# Fitting a nanobody to a Psychroflexus sporulation related domain

How does a binder cover greasy side chains without leaving their polar neighbors short of partners? That was the problem at this site on a sporulation related domain-containing protein from Psychroflexus, where phenylalanines and small aliphatic residues lay among serines, asparagines and acids. The structures and binding effects that follow were a model's informed guesses, and none was measured.

Target sequence: MKFKLLTIVLIGFNFCFSQHKIEGEKLKLTEDLLNLKAELVKSYQLKSTYRIQLFSGSLDAAQVTENNYMDSELDYKGFIHYEAPNYKFWVGNFKTRLEADRAYLEIREFFPNALVFRPGR

Starting nanobody: QVQLQESGGGLVQAGGSLRLSCAASGHTRSLKGMGWFRQAPGKEREFVGAISLKDGSTSYADSVKDRFTISRDNAKNTVYLEMNNLKPEDTAVYYCAAGPLNRNVKLYEEAVFYWGQGTQVTVSS

Predicted complex (target, then binder):
């Protein structure tokens, strides 16, 4: 009788620990999936943005383009980006094509070689 | 959009003079600099000189310094290249160019926005 009661308690205790461990693993997996989703959404948003390229070529010519842009009244943030073998001057960071196209119409009045694109595509 | 139209090229004897013109039309208010490049047969295109449309300052390649003069007619959006004491080595197609300038009033070929069609200058010995 005592041995059977101890066996029942040990089986019940193991079942309780197994249930708790399974629930802990489900919670961690859920957290991992939420974190992965957040990283995928962030990565997709970065790839979904549009920029405008004003120049691609030598460093000296990219710097001339940058200086000319900084003398303009255009408000979009710009920077030089190296992508071998070229130095590129990029401006803006637009969530939608419409926003990029509006900026492009303004920018091309001063920079006729401007090109709307998506980085990493 | 800007169109550049050159004129004034032709045949001239060594020691002679020519005046090239470049008329800019279209959206010219955005232009910062204008100038000239030239390309002789079998050679790469080279900078000749430029003028700032902001303050009228000029720069020239060493090979043409003191012989060539760039001036501007502000009212007509026209830039001139006055070439004096011409030499056979000045024989080339001359291109008008418009684009951004560096602080030494130099156009970089890669950064030029607009090119003219070119005009032939031939200097006979």
């Amino acid at each position: 009788m005592k041995f059977k009661l101890l066996t029942i308690v040990l089986i019940g205790f193991n079942f309780c620990f197994s249930q708790h461990k399974i629930e802990g693993e489900k919670l961690k997996l859920t957290e991992d999936l939420l974190n992965l989703k957040a990283e995928l959404v962030k990565s997709y948003q970065l790839k979904s943005t549009y920029r405008i390229q004003l120049f691609s070529g030598s460093l000296d010519a990219a710097q001339v383009t940058e200086n000319n842009y900084m003398d303009s009244e255009l408000d979009y943030k710009g920077f030089i980006h190296y992508e071998a073998p070229n130095y590129k001057f990029w401006v803006g960071n637009f969530k939608t094509r419409l926003e990029a196209d509006r900026a492009y119409l303004e920018i091309r009045e001063f920079f006729p070689n401007a090109l709307v694109f998506r980085p990493g595509r | 959009q800007v169109q550049l139209q050159e004129s004034g090229g032709g045949l001239v004897q060594a020691g002679g003079s020519l005046r090239l013109s470049c008329a800019a039309s279209g959206h010219t208010r955005s232009l910062k600099g204008m100038g000239w490049f030239r390309q002789a047969p079998g050679k790469e295109r080279e900078f000749v000189g430029a003028i700032s449309l902001k303050d009228g300052s000029t720069s020239y390649a060493d090979s043409v310094k003191d012989r060539f003069t760039i001036s501007r007619d502000n009212a007509k959006n026209t830039v001139y290249l006055e070439m004096n004491n011409l030499k056979p080595e000045d024989t080339a197609v001359y291109y008008c160019a418009a684009g951004p300038l560096n602080r030494n009033v130099k156009l970089y070929e890669e950064a030029v926005f607009y090119w003219g069609q070119g005009t032939q200058v031939t200097v006979s010995s």

Numbering runs sequentially along each chain, without an antibody scheme. Headings and substitutions refer to the binder. Each mutant was built on the working design, the best so far, and replaced it only if predicted to be better.

## 1. Pro100 and Ala111

Modeling suggested that, upon p.Pro100Ala + p.Ala111Pro, the binder lost much of its affinity. In CDR3, Pro100 had rested against target Val64 and Asn68, while Ala111 grazed target Phe55, Ala61 and Thr65. The mutant could not be placed reliably. Proline restricts the backbone, so either removing or adding one may have reshaped the loop.

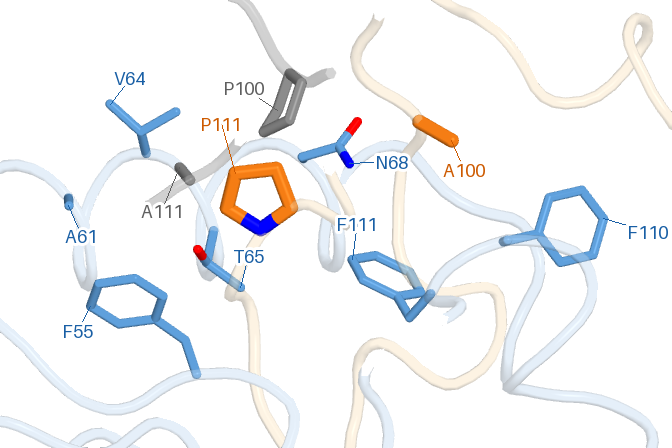
Here p.Pro100Ala + p.Ala111Pro is overlaid on the earlier pose near target Phe55, Val64 and Asn68, with old side chains gray, new ones orange and target residues blue. Only one of the repeated predictions is pictured each time, with dashes for its possible hydrogen bonds; the text goes by what most predictions agree on, which may be fewer bonds.

## 2. Lys32

The prediction for p.Lys32Arg was affinity-neutral. This CDR1 lysine had hydrogen-bonded to target Asn68, and arginine did likewise. One long, positive donor apparently served as well as another, and lysine stayed.

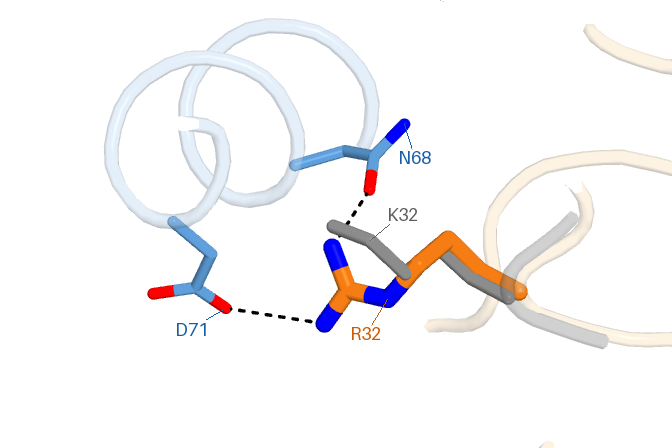
The p.Lys32Arg substitution is shown beside target Asn68 and Asp71.

## 3. Pro100 and Tyr114

For target binding, p.Pro100Val + p.Tyr114Arg was predicted to be far inferior to the working design. No dependable complex emerged. Valine lacked the ring that had met target Val64 and Asn68, while arginine put a charge where CDR3's Tyr114 had lain against target Pro112. Either could have been responsible.

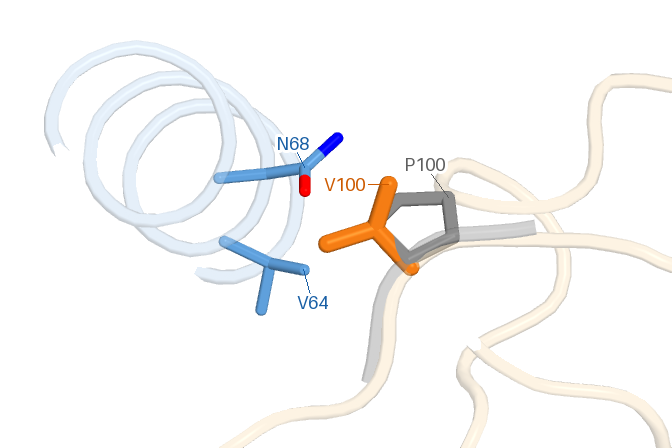
The p.Pro100Val substitution is overlaid on the earlier pose by target Val64 and Asn68.

## 4. Glu110 and Tyr114

With p.Glu110Leu + p.Tyr114Phe, modeled affinity fell sharply, and the binder's placement became uncertain. Glu110, in CDR3, had leaned on target Phe55 and Ala61 and hydrogen-bonded to both the side chain and backbone of target Ser58. Leucine could not make those bonds, a plausible cause, although Tyr114 lost its hydroxyl at the same time.

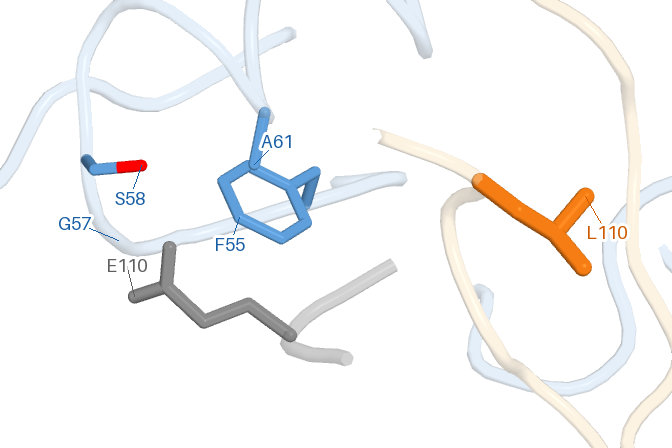
The p.Glu110Leu substitution is overlaid on the earlier pose among target Phe55, Ser58 and Ala61.

## 5. Tyr108

The model marked p.Tyr108Arg as strongly affinity-reducing. This CDR3 tyrosine had covered Asp60 and Val64 on a target helix. Arginine might have seemed a natural partner for the aspartate, yet no credible pose resulted. The fit of the ring probably mattered more than an opposite charge.

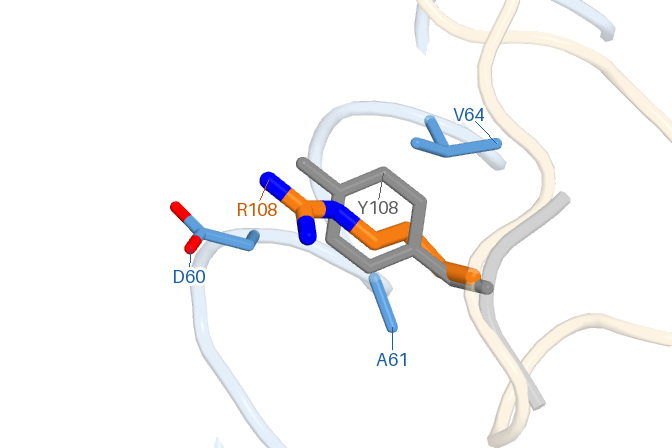
The p.Tyr108Arg substitution appears with target Asp60, Ala61 and Val64.

## 6. Leu101

By prediction, p.Leu101Met left the binder on par with the working design. In CDR3, leucine had only brushed target Val64, and methionine brushed Val64 and Asn68. Binder Asn102, Tyr108 and Ala111 gained packing against target Val64, Ala61 and Phe55, respectively, but binder Lys32 lost its bond to Asn68. These shifts may have canceled out, and leucine stayed.

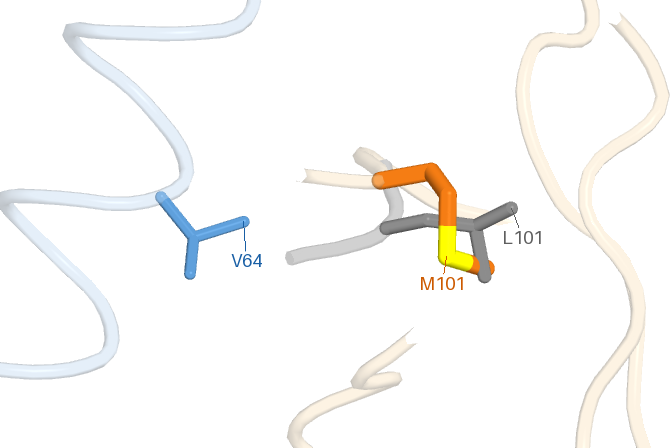
The p.Leu101Met substitution is shown next to target Val64.

## 7. Glu110 and Phe113

Modeling suggested that p.Glu110Val + p.Phe113Val cost the binder much of its affinity. No trustworthy arrangement was found. One valine removed the carboxylate that bonded to target Ser58, and the other removed the CDR3 ring lying against target Phe111 and Pro112. Both losses looked damaging, but they could not be separated.

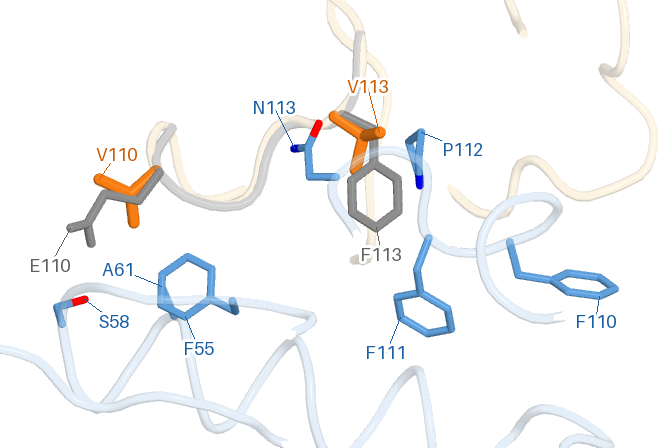
The pair p.Glu110Val + p.Phe113Val is overlaid on the earlier pose near target Ser58, Phe111 and Pro112.

## 8. Asn102

The computed verdict on p.Asn102Asp was affinity-enhancing, and this mutant became the working design. Both amide and acid made only glancing contact from CDR3 to target Val64. Binder Lys32 lost its earlier hydrogen bond to target Asn68, though it was bonded to that residue's backbone in the new model. The contacts did not explain the gain.

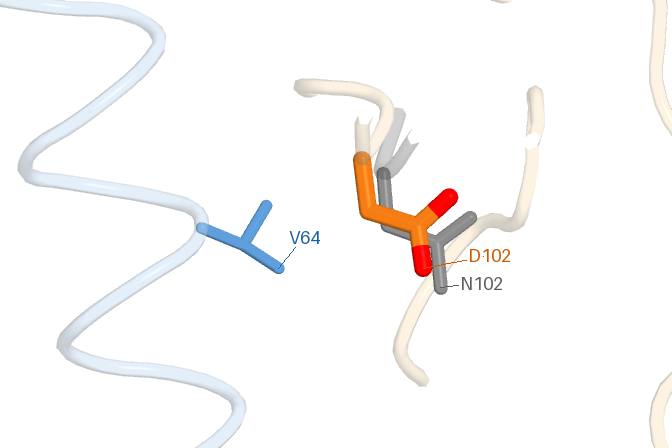
The p.Asn102Asp substitution is shown beside target Val64.

## 9. Lys32 and Ala111

In predicted binding, p.Lys32Ile + p.Ala111Trp fell far below the working design, with no reliable pose. Isoleucine could not reproduce lysine's bond to the backbone of target Asn68. Tryptophan, meanwhile, brought great bulk where alanine had just reached target Phe55, Ala61 and Thr65. Crowding was plausible but untested on its own.

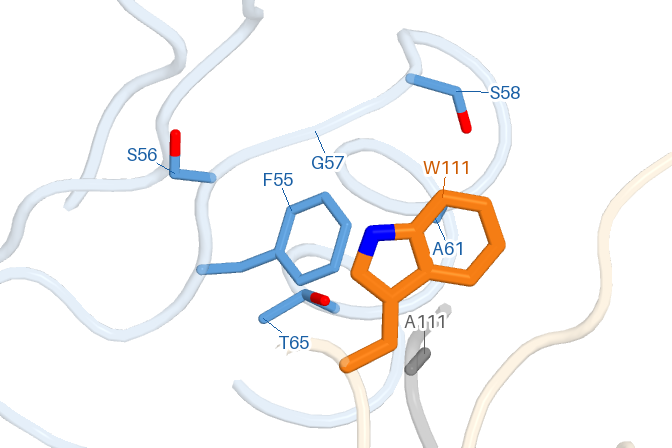
The p.Ala111Trp substitution appears with target Phe55, Ala61 and Thr65.

## 10. Ser30 and Lys32

Modeling suggested that, upon p.Ser30Glu + p.Lys32Phe, the binder gained affinity, and both CDR1 substitutions entered the working design. Ser30 had touched target Phe110 and bonded to the backbone of target Glu109. Glutamate gave up the bond and lay against both residues, despite the like charge of Glu109.

Phe32 traded lysine's backbone bond for packing against target Asn68, Phe110 and Phe111, and binder Glu110 settled against target Gly57 and Ser58. Burying aromatic surface may have outweighed the lost bonds, although neither substitution was tested alone.

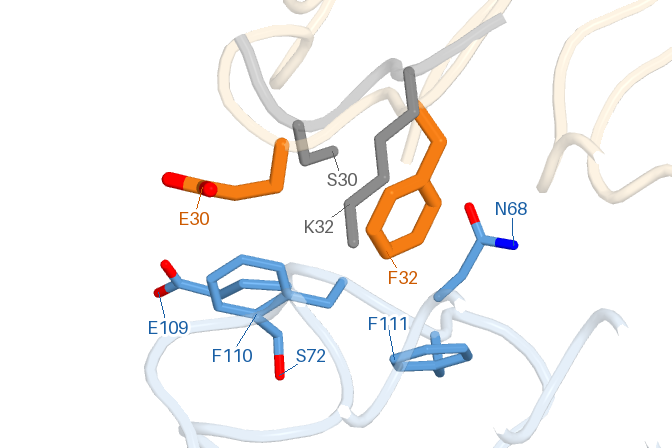
The pair p.Ser30Glu + p.Lys32Phe is shown with target Asn68, Glu109, Phe110 and Phe111.

## 11. Leu101 and Glu110

The prediction for p.Leu101Val + p.Glu110Arg was strongly affinity-reducing. Valine preserved the backbone hydrogen bond that Leu101 by now made to target Asn68. Arginine, however, merely skimmed target Phe55, losing the bonds to Ser58 and the packing around them. That pointed toward the charge reversal, and a new salt bridge from binder Lys54 to target Asp71 did not compensate.

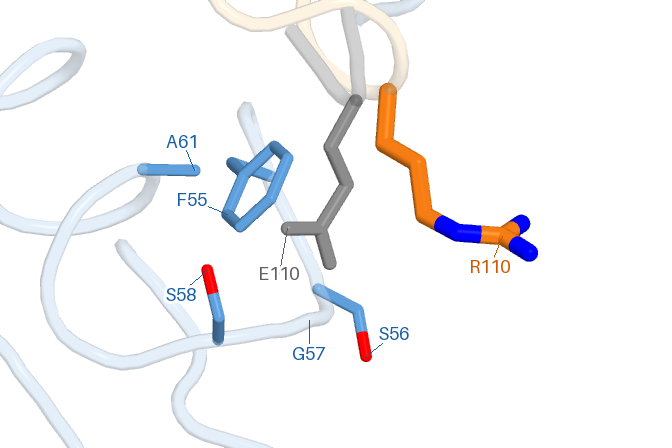
The p.Glu110Arg substitution appears with target Phe55, Ser58 and Ala61.

## 12. Tyr108

As a binder, p.Tyr108Trp was predicted to be much inferior to the working design. Tyrosine's contacts with target Asp60 and Val64 gave way to an unresolved pose. Taken with the arginine mutant, this suggested a need for tyrosine's particular shape or hydroxyl, which a larger aromatic did not meet.

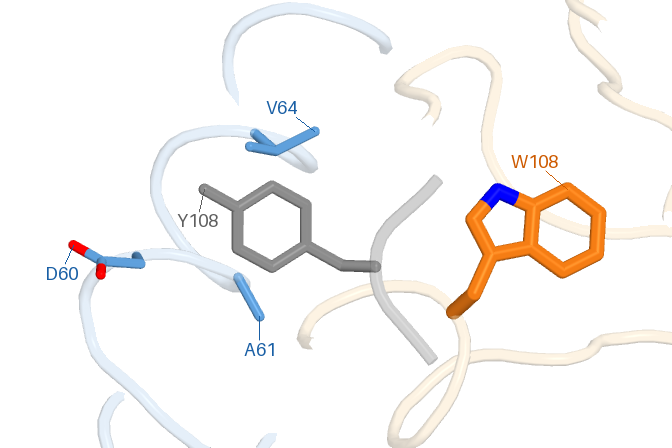
The p.Tyr108Trp substitution is shown with target Asp60, Ala61 and Val64.

## 13. Pro100

Modeling indicated a large loss of affinity upon p.Pro100Lys, and gave no convincing complex. A long, charged chain had replaced the compact ring against target Val64 and Asn68. This time the proline was changed alone, supporting the inference that its fit or rigidity also mattered in the alanine and valine mutants.

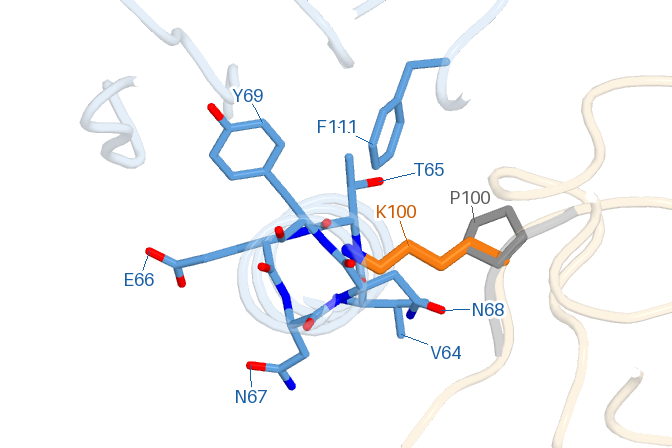
The p.Pro100Lys substitution is overlaid on the earlier pose near target Val64, Thr65 and Asn68.

## 14. Glu110 and Phe113

The model classed p.Glu110Gln + p.Phe113Tyr as strongly affinity-reducing. Glutamine kept the bonds to target Ser58 and contact with Phe55, but no longer nestled against Gly57, Ser58 or Ala61. Tyrosine still met target Phe111 and Pro112. With so much preserved, the contacts explained little, though the missing charge or the added hydroxyl might have been costly.

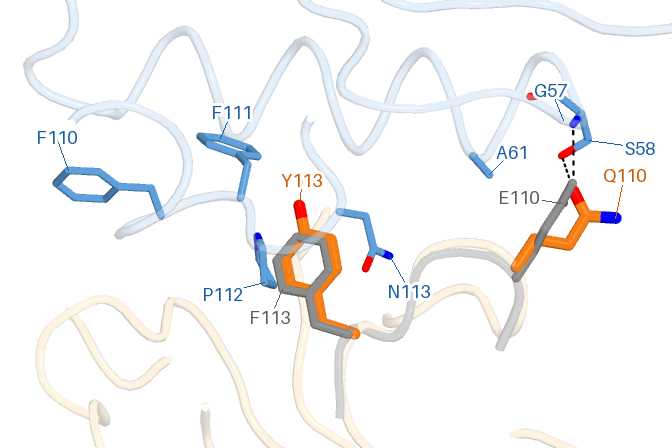
The pair p.Glu110Gln + p.Phe113Tyr appears near target Ser58, Phe111 and Pro112.

## 15. Phe32 and Leu101

Predicted binding for p.Phe32Val + p.Leu101Phe was far poorer than for the working design, and the pose was doubtful. Valine was probably too short to span target Asn68, Phe110 and Phe111 as the ring had. The new bulk at binder position 101 might also have disturbed its backbone bond to Asn68.

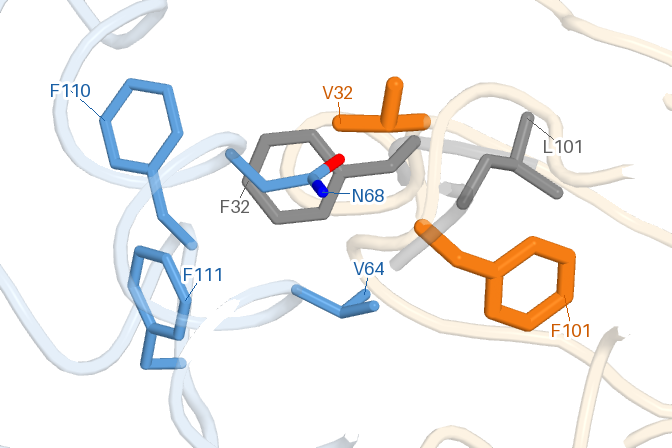
The pair p.Phe32Val + p.Leu101Phe is overlaid on the earlier pose by target Val64, Asn68, Phe110 and Phe111.

## 16. Leu101 and Glu110

Modeling suggested that, upon p.Leu101Val + p.Glu110Asp, the binder retained its affinity, so the working design stood. Valine kept the backbone bond to target Asn68, and binder Asp102 and Ala111 gained contact with target Val64 and Ala61, respectively.

Asp110 held on to Ser58 and Phe55 of the target while shedding the same packing that glutamine had. That comparison hinted that negative charge mattered more than length, although the accompanying substitutions differed. Valine's presence here also strengthened the case against arginine in mutant 11.

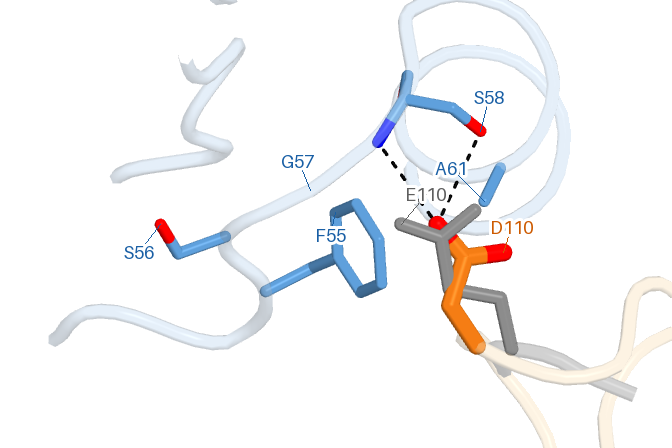
The p.Glu110Asp substitution is shown with target Phe55, Ser58 and Ala61.

## 17. Leu101 and Asp102

The prediction for p.Leu101Val + p.Asp102Ser was affinity-enhancing, and both substitutions were kept. Valine maintained the backbone bond to target Asn68, and serine, like aspartate, only grazed target Val64. Binder Ala111 gained packing against target Phe55, while binder Glu110 drew away from Gly57. A subtle adjustment of the loop may have helped, but neither substitution could be credited individually.

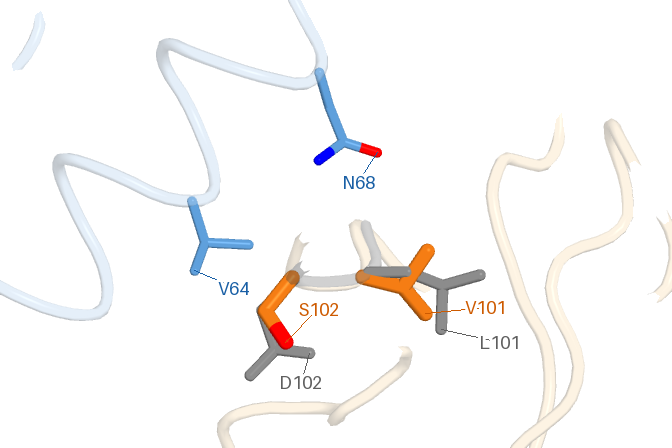
The pair p.Leu101Val + p.Asp102Ser appears beside target Val64 and Asn68.

## What the target asked of a binder

Mutant 17 was the best overall, with a confidently modeled interface and predicted binding far better than the start. It carried p.Ser30Glu + p.Lys32Phe + p.Leu101Val + p.Asn102Ser.

Final nanobody: QVQLQESGGGLVQAGGSLRLSCAASGHTRELFGMGWFRQAPGKEREFVGAISLKDGSTSYADSVKDRFTISRDNAKNTVYLEMNNLKPEDTAVYYCAAGPVSRNVKLYEEAVFYWGQGTQVTVSS

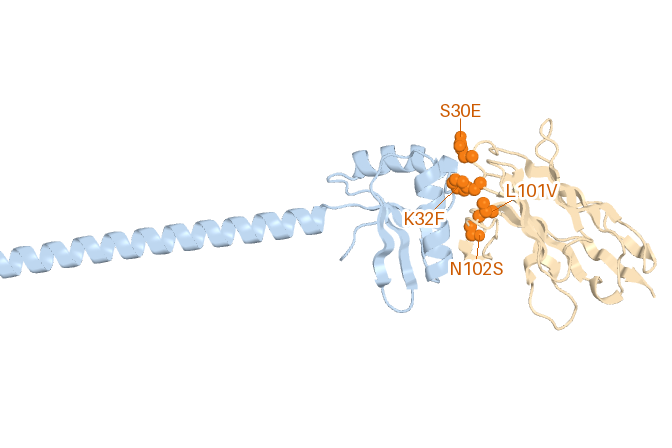
The whole final complex is shown with the target pale blue, the binder pale orange and the side chains that differ from the start as orange spheres.

In CDR3, the predictions favored Pro100 against target Val64 and Asn68, and Tyr108 across target Asp60, Ala61 and Val64. They favored an acid, glutamate or aspartate, at binder position 110 to hydrogen-bond with target Ser58. A small Ala111 beside target Phe55, and the rings of binder Phe113 and Tyr114 over the target's Phe111–Pro112 loop, also persisted, though these were only ever changed in pairs with other substitutions.

In CDR1, the predictions favored Glu30 together with Phe32, covering target Glu109, Phe110 and Phe111 and reaching Asn68 and Ser72, while binder His27 bonded to Glu109. Binder positions 101 and 102 offered more latitude, with valine and serine the preferred pair.

What the models advised against was replacing the binder's Pro100 or Tyr108, or removing its negative charge at 110. Mutants that enlarged Ala111 or shrank Phe32 or Phe113 also fared badly. The favored binder set well-fitted rings on the target's greasy patches and kept a carboxylate at its Ser58 loop.